Nanobody variants against a Psychromonas 1,4-alpha-glucan branching protein

Target, the Psychromonas 1,4-alpha-glucan branching protein (possibly a single domain): MSIKKQYLKSKPEVKITFEIESKDAADADSISLLSEHNDWQTIEFKKLKSGKFKVAFNVSTATCEGFQYIFQVTNSTGEQSMLLPTGADNYVDNGMNDGGQNAVLKIA

Starting nanobody, numbered sequentially rather than by an antibody scheme: QLQLVESGGGLVQAGGSLRLSCTASGSVSKMGWFRQGPGKEREFVAYIYVGPGFTYYADSVKGRFTISRDNAKNTLYLQMNSLKSEDTAVYYCAAHERGNSNKLVWGKGTRVTVSS

Folding the sequences together gives this model.
Amino acid sequence: MSIKKQYLKSKPEVKITFEIESKDAADADSISLLSEHNDWQTIEFKKLKSGKFKVAFNVSTATCEGFQYIFQVTNSTGEQSMLLPTGADNYVDNGMNDGGQNAVLKIA
Amino acid sequence: QLQLVESGGGLVQAGGSLRLSCTASGSVSKMGWFRQGPGKEREFVAYIYVGPGFTYYADSVKGRFTISRDNAKNTLYLQMNSLKSEDTAVYYCAAHERGNSNKLVWGKGTRVTVSS
């Protein structure tokens, strides 16, 4: 699991890239990002020829200090589950009183 | 301020069905149902991510309860089938307002009583 932050010089944005292998994502067939930065709408990871999953998106450094996120994984039988991503800057209670957490990425 | 209004509670016989509704007054990112039975702590029942429609259930209700949403009416539903006496509780609608993921807003609750 890797997280890359690329701060842009010409505008107040950072490009965020998540990359994960299927074996580190419960042998998932597909992976989606659920994130506070876009009001918890899904962004599907792209499966690369290498077998890794990758997603990239830009976040404003002028308006965002950080955001919560989690992965939704789908296995070969179509079962969906939540995966707590590794390597986050912090972890917080997900607010649903289910014992779960969300990952947090610091931006500014 | 976001307001949540539940309805549809009542008395139902064991094995029966009931449908709860919750209408939100503003934009929400996540909505769910919680319940508090007599002498018990409030517990999670089910929730939905409003955008993608992803749903999640407590193990105690899987296969019997279905959460769903009518986006045009800004209304959340809980279809409760095969009801048991242990499902007797006050059911609360709860939501995260869009742009405010750190605060869960609660409705006033609707009472469900399952008689044998």

No measurements were used here; every structure and outcome is a computed prediction.

Mutant 1. P52M with S101N was strongly disfavored by the calculation, and the starting design remained the incumbent. Binder P52 had rested against target T42, while binder S101 had touched target E36 and hydrogen-bonded to target W40. The mutant could not be placed reliably. Both replacements were larger, so crowding at either site was a possible cause.

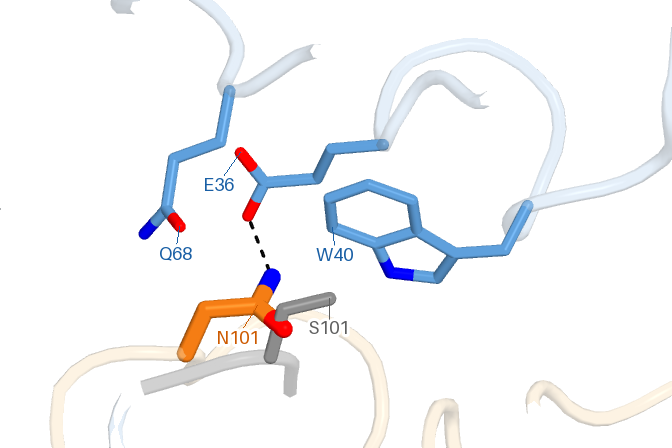
Binder change S101N, with the old side chain in gray, the new one in orange, and target E36, W40 and Q68 in blue. Each close-up shows one of several predicted models, with close polar atoms joined by dashes; a bond that most other predictions lack is treated as absent in the text.

Mutant 2. S29F with F54R was predicted to impair binding and was dropped. Binder S29 had only grazed target D39 and W40, whereas binder F54 had lain against target Q72, Q80 and M82. No dependable pose emerged, but a flexible, charged arginine may have been a poor substitute for a ring beside methionine.

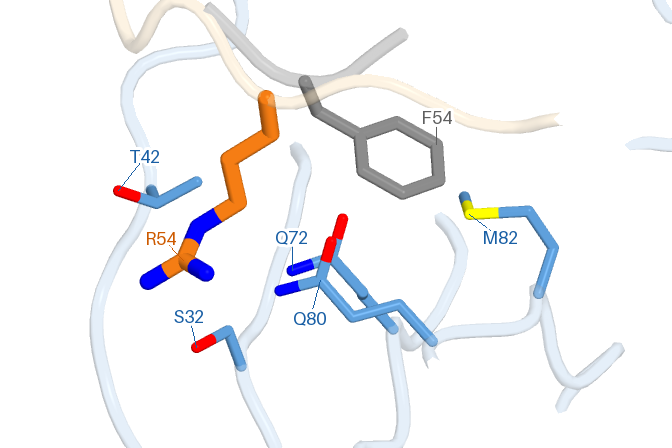
Binder change F54R with target Q72, Q80 and M82.

Mutant 3. P52A with N100G was predicted to improve binding, and this mutant became the incumbent. Binder A52 met target L34 where the proline had met target T42, putting a methyl group against a hydrophobic side chain. Binder position 100 had no persistent contact before or after. Elsewhere, binder Y47 gained packing and a hydrogen bond with target D98, binder F54 added target S81, and binder S101 lost its hydrogen bond to target W40. The loops may have settled differently, though either change could have been responsible.

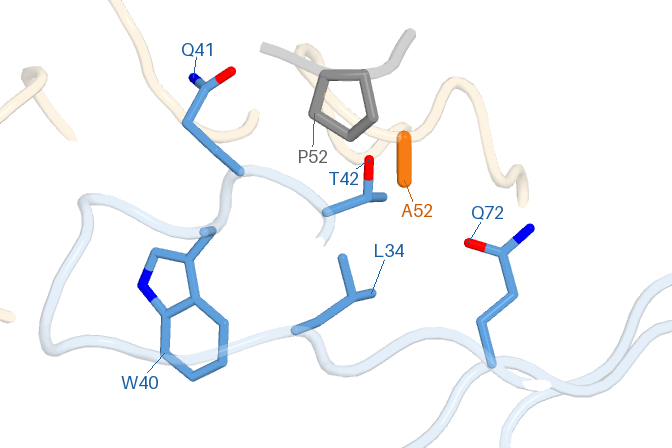
Binder change P52A with target L34, W40 and T42.

Mutant 4. Y49F with L104K was computed to be highly unfavorable, leaving the incumbent in place. Binder Y49 had sat against the hydrophobic target residues L34, W40 and M82, and binder L104 against target M96. The mutant's placement was uncertain. Losing the tyrosine hydroxyl, bringing a charge up to methionine, or both could have done the damage.

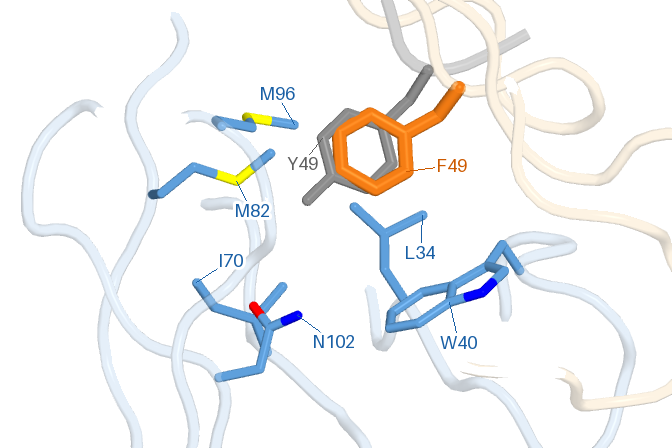
Binder change Y49F with target L34, W40 and M82.

Mutant 5. Y47N with R98K was far less likely to bind, by the model, and was discarded. Binder Y47 had contacted target M96 and hydrogen-bonded to target D98, while binder R98 had formed a salt bridge with target D39. The new contacts were unresolved. Asparagine probably lacked the ring's reach, and lysine kept the charge without arginine's broad hydrogen-bonding group.

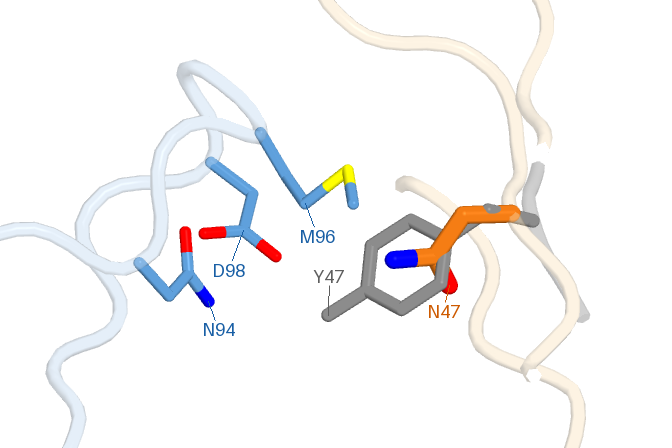
Binder change Y47N with target N94, M96 and D98.

Mutant 6. Y47V with N102T was expected to hurt badly, so the incumbent stood. Binder N102 had only skimmed target Q68 and D93 through G95. Although no trustworthy pose was found, valine seemed the likelier culprit, having neither the ring nor the hydroxyl that binder Y47 had offered target M96 and D98.

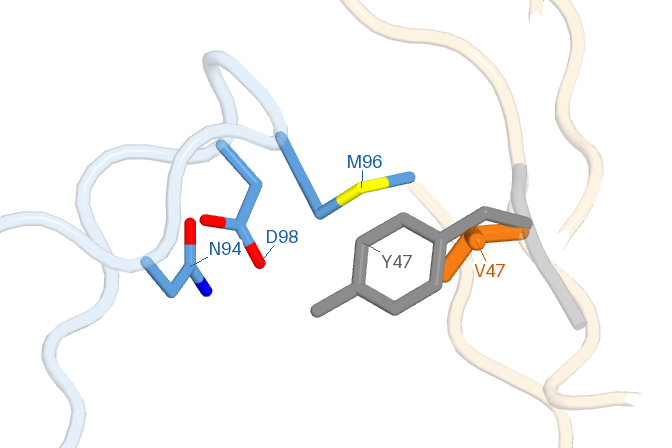
Binder change Y47V, laid onto the earlier design's pose, with target N94, M96 and D98.

Mutant 7. The calculation heavily disfavored A52L with L104I, and neither was kept. Binder A52 had touched target L34, and binder L104 target M96, but the mutant had no well-defined position. Since both sites stayed hydrophobic, shape was the suspected problem: too much bulk at 52, or branching too near the backbone at 104.

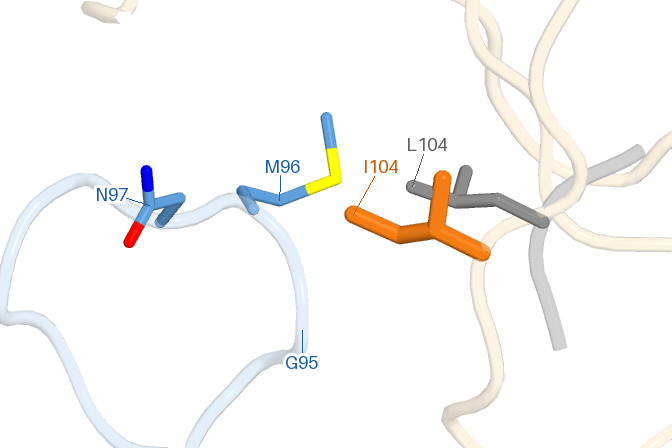
Binder change L104I with target G95, M96 and N97.

Mutant 8. Y49V with L104Y was predicted to impair binding severely and was set aside. No reliable complex was obtained. Valine may have been too short to cover target L34, W40 and M82 as binder Y49 had, and tyrosine may have been too large for the leucine's place beside target M96.

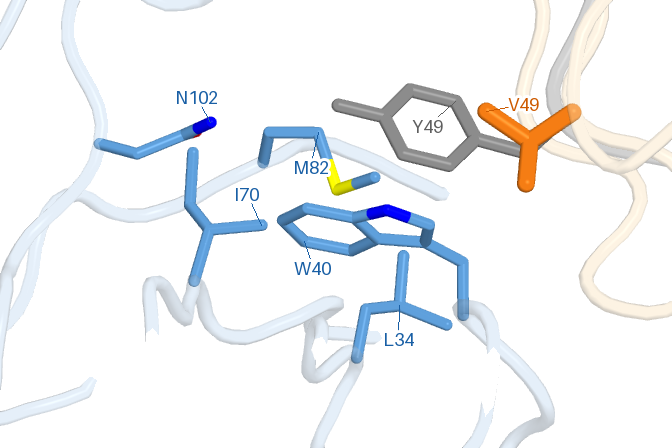
Binder change Y49V, laid onto the earlier design's pose, with target L34, W40 and M82.

Mutant 9. Y49G with Y56F was computed to be very unfavorable, and the incumbent was retained. Glycine removed the whole side chain that had covered target L34, W40 and M82, plausibly leaving a gap. Binder Y56, which had leaned on target D98, lost its hydroxyl too. The pose was uncertain and the two effects could not be separated.

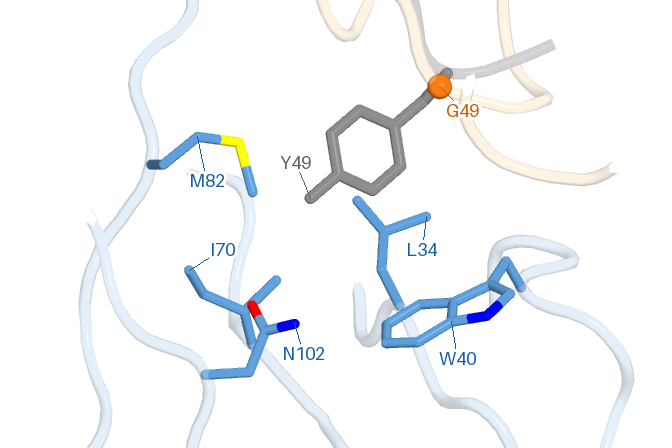
Binder change Y49G with target L34, W40, I70 and M82.

Mutant 10. F54I with L104K made binding much less likely, by the model, and was rejected. Binder F54 had spanned target Q80, S81 and M82, a stretch that may suit a flat ring better than a branched chain. The new contacts could not be assigned, but a second large setback involving L104K suggested that lysine was a poor neighbor for target M96.

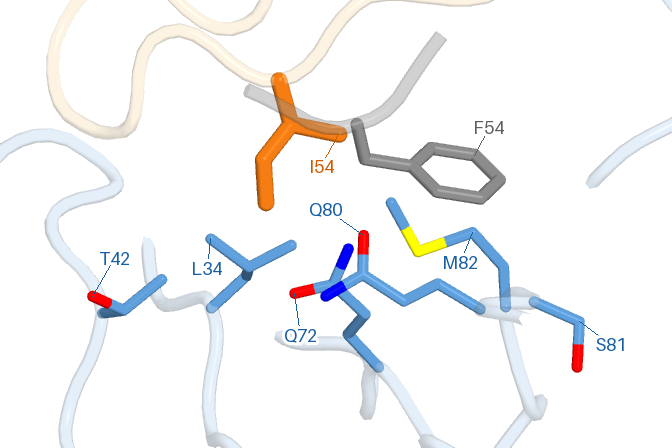
Binder change F54I with target Q80, S81 and M82.

Mutant 11. Y49F with F54L was expected to hurt and did not replace the incumbent. Both original binder rings had touched target M82, and keeping the two sites hydrophobic was not enough to preserve a clear pose. The loss was smaller than in mutant 4, which shared Y49F, hinting that F54L cost less than L104K.

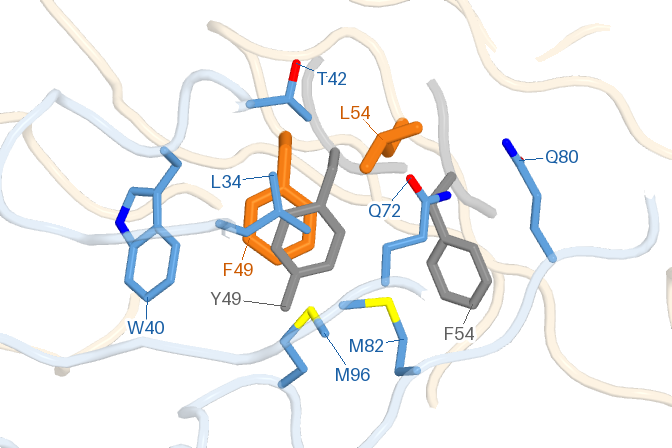
Binder changes F54L and Y49F with target L34, W40, Q80 and M82.

Mutant 12. Y47P with Y56F was sharply disfavored by the calculation and went no further. Both binder tyrosines had contacted target D98, with Y47 supplying a hydrogen bond. The mutant's arrangement was unresolved. Removing both hydroxyls may have left the aspartate short of polar partners, and proline could also have distorted the binder's backbone.

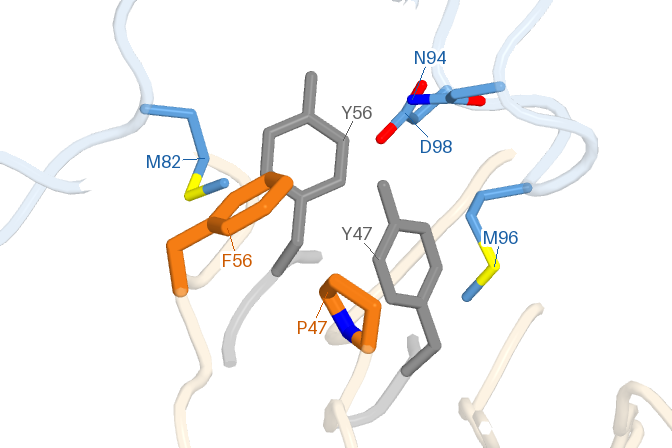
Binder changes Y47P and Y56F with target M82, N94, M96 and D98.

Mutant 13. G51Q with A52F was predicted to impair binding greatly, and the incumbent held. Binder G51 had lightly brushed target W40 and Q41, next to the contact between binder A52 and target L34. Two larger side chains may have pushed this loop away, although there was no firm pose to confirm it.

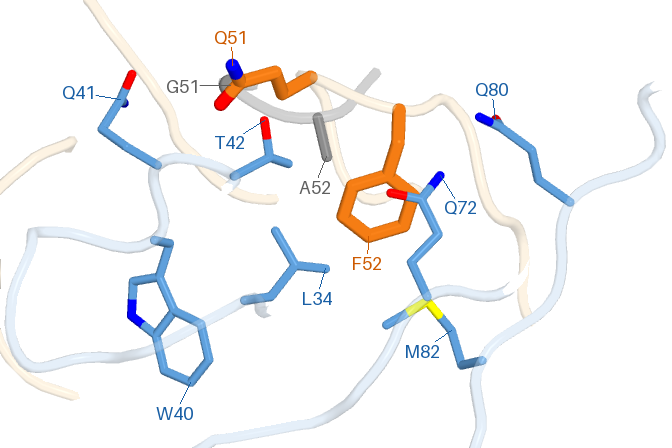
Binder changes A52F and G51Q with target L34, W40 and Q41.

Mutant 14. S29A with A52T was computed to be strongly unfavorable and was not carried forward. Binder S29 had made only marginal contact with target D39 and W40, so suspicion fell on the polar, branched threonine near target L34. The mutant could not be positioned, and the old contacts did not fully explain so large a loss.

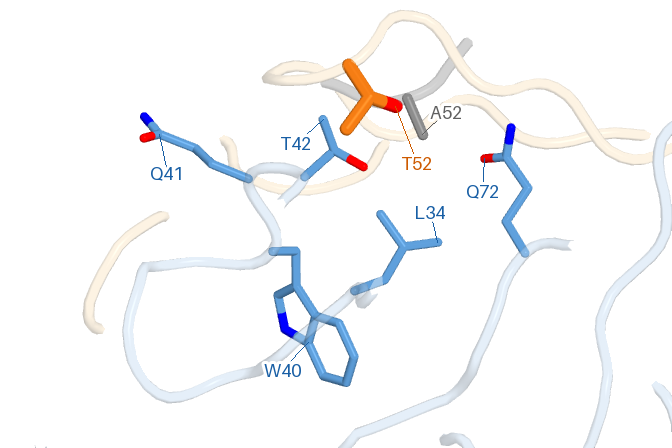
Binder change A52T with target L34, W40 and T42.

Mutant 15. R98F with L104G was far less likely to bind, by the model, and was abandoned. Phenylalanine could not reproduce the salt bridge from binder R98 to target D39, and glycine had no side chain to lay against target M96. Either loss might have explained the lack of a settled pose.

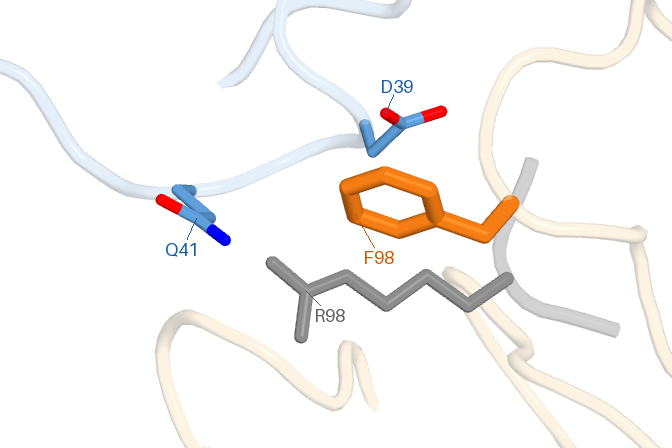
Binder change R98F with target D39 and Q41.

Mutant 16. Y47F with R98S was expected to hurt severely, leaving the incumbent unchanged. The pair removed the hydroxyl that had bonded to target D98 and the charge that had paired with target D39. No credible pose remained, consistent with a need for a partner at one or both of these aspartates.

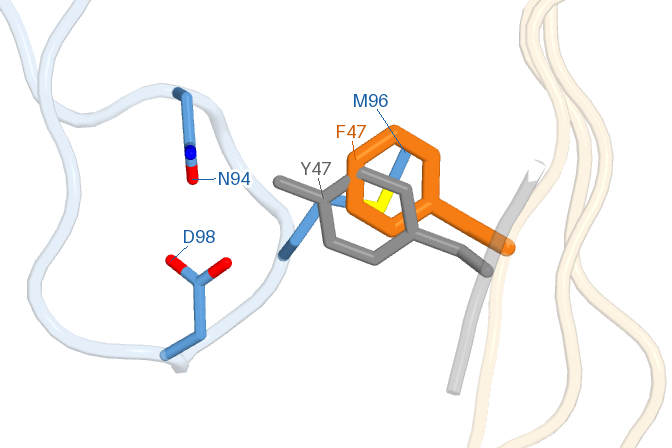
Binder change Y47F with target N94, M96 and D98.

Mutant 17. V28T with H96Q was strongly favored by the calculation and became the incumbent. Binder H96 had lain against target G95 and M96. The glutamine kept the methionine contact and added a hydrogen bond to the backbone of target N94. Binder N102 also gained a hydrogen bond to the backbone of target D93 and packed against target N94. Binder position 28 had no lasting contact in either form, so a better fit of the flexible glutamine amide to this target loop seemed the likelier explanation, though neither change was tested alone.

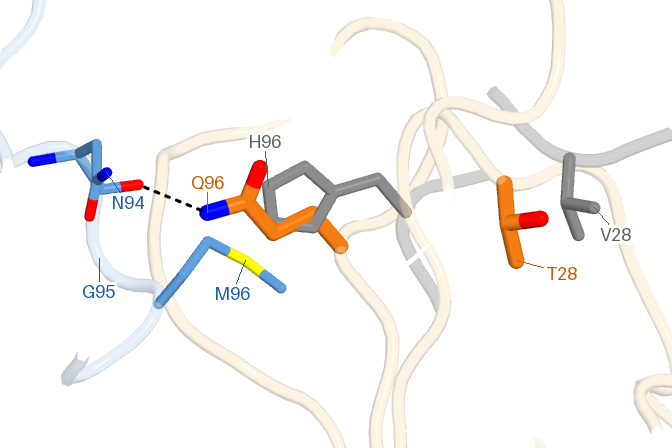
Binder changes H96Q and V28T with target N94, G95 and M96.

The best design overall was mutant 17, carrying V28T, P52A, H96Q and N100G. It was predicted to bind far better than the start, and its interface was modelled with confidence.

Final sequence: QLQLVESGGGLVQAGGSLRLSCTASGSTSKMGWFRQGPGKEREFVAYIYVGAGFTYYADSVKGRFTISRDNAKNTLYLQMNSLKSEDTAVYYCAAQERGGSNKLVWGKGTRVTVSS

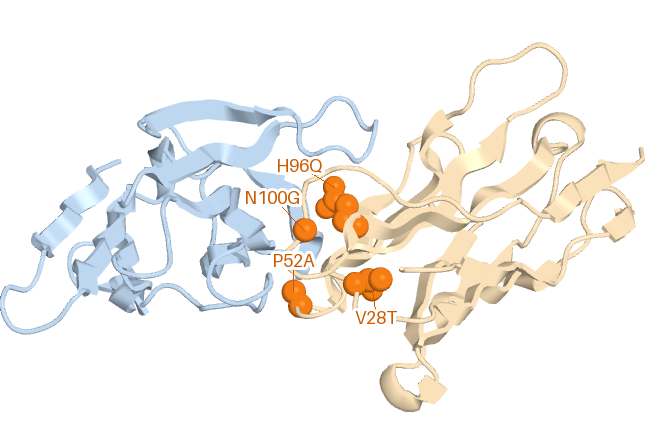
The whole final complex, with the target in pale blue, the binder in pale orange and the side chains that differ from the start as orange spheres.

The predictions favored a binder that covered the target's hydrophobic patch with aromatic rings: binder Y49 on target L34, W40 and M82, and binder F54 on target Q72 and Q80 through M82. They also favored surrounding target M96 with the nonpolar surfaces of binder F34, Y47 and L104, with binder K30 touching both that methionine and target W40.

Polar partners completed the preferred interface. Target D39 paired with binder R98, while target D98 took a hydrogen bond from binder Y47 and lay against binder F44 and Y56. Binder Q96 and N102, both amides, bonded to the target backbone at N94 and D93 respectively, and binder N102 also bonded to target Q68.

Because all changes came in pairs, the preference at any single position remained an inference. On that basis, the predictions favored keeping binder positions 51 and 52 as small as glycine and alanine. They argued against replacing the tyrosines at 47 and 49, even with phenylalanine, removing the ring at 54, giving up the arginine at 98, or altering the charge, size or branching of the leucine at 104.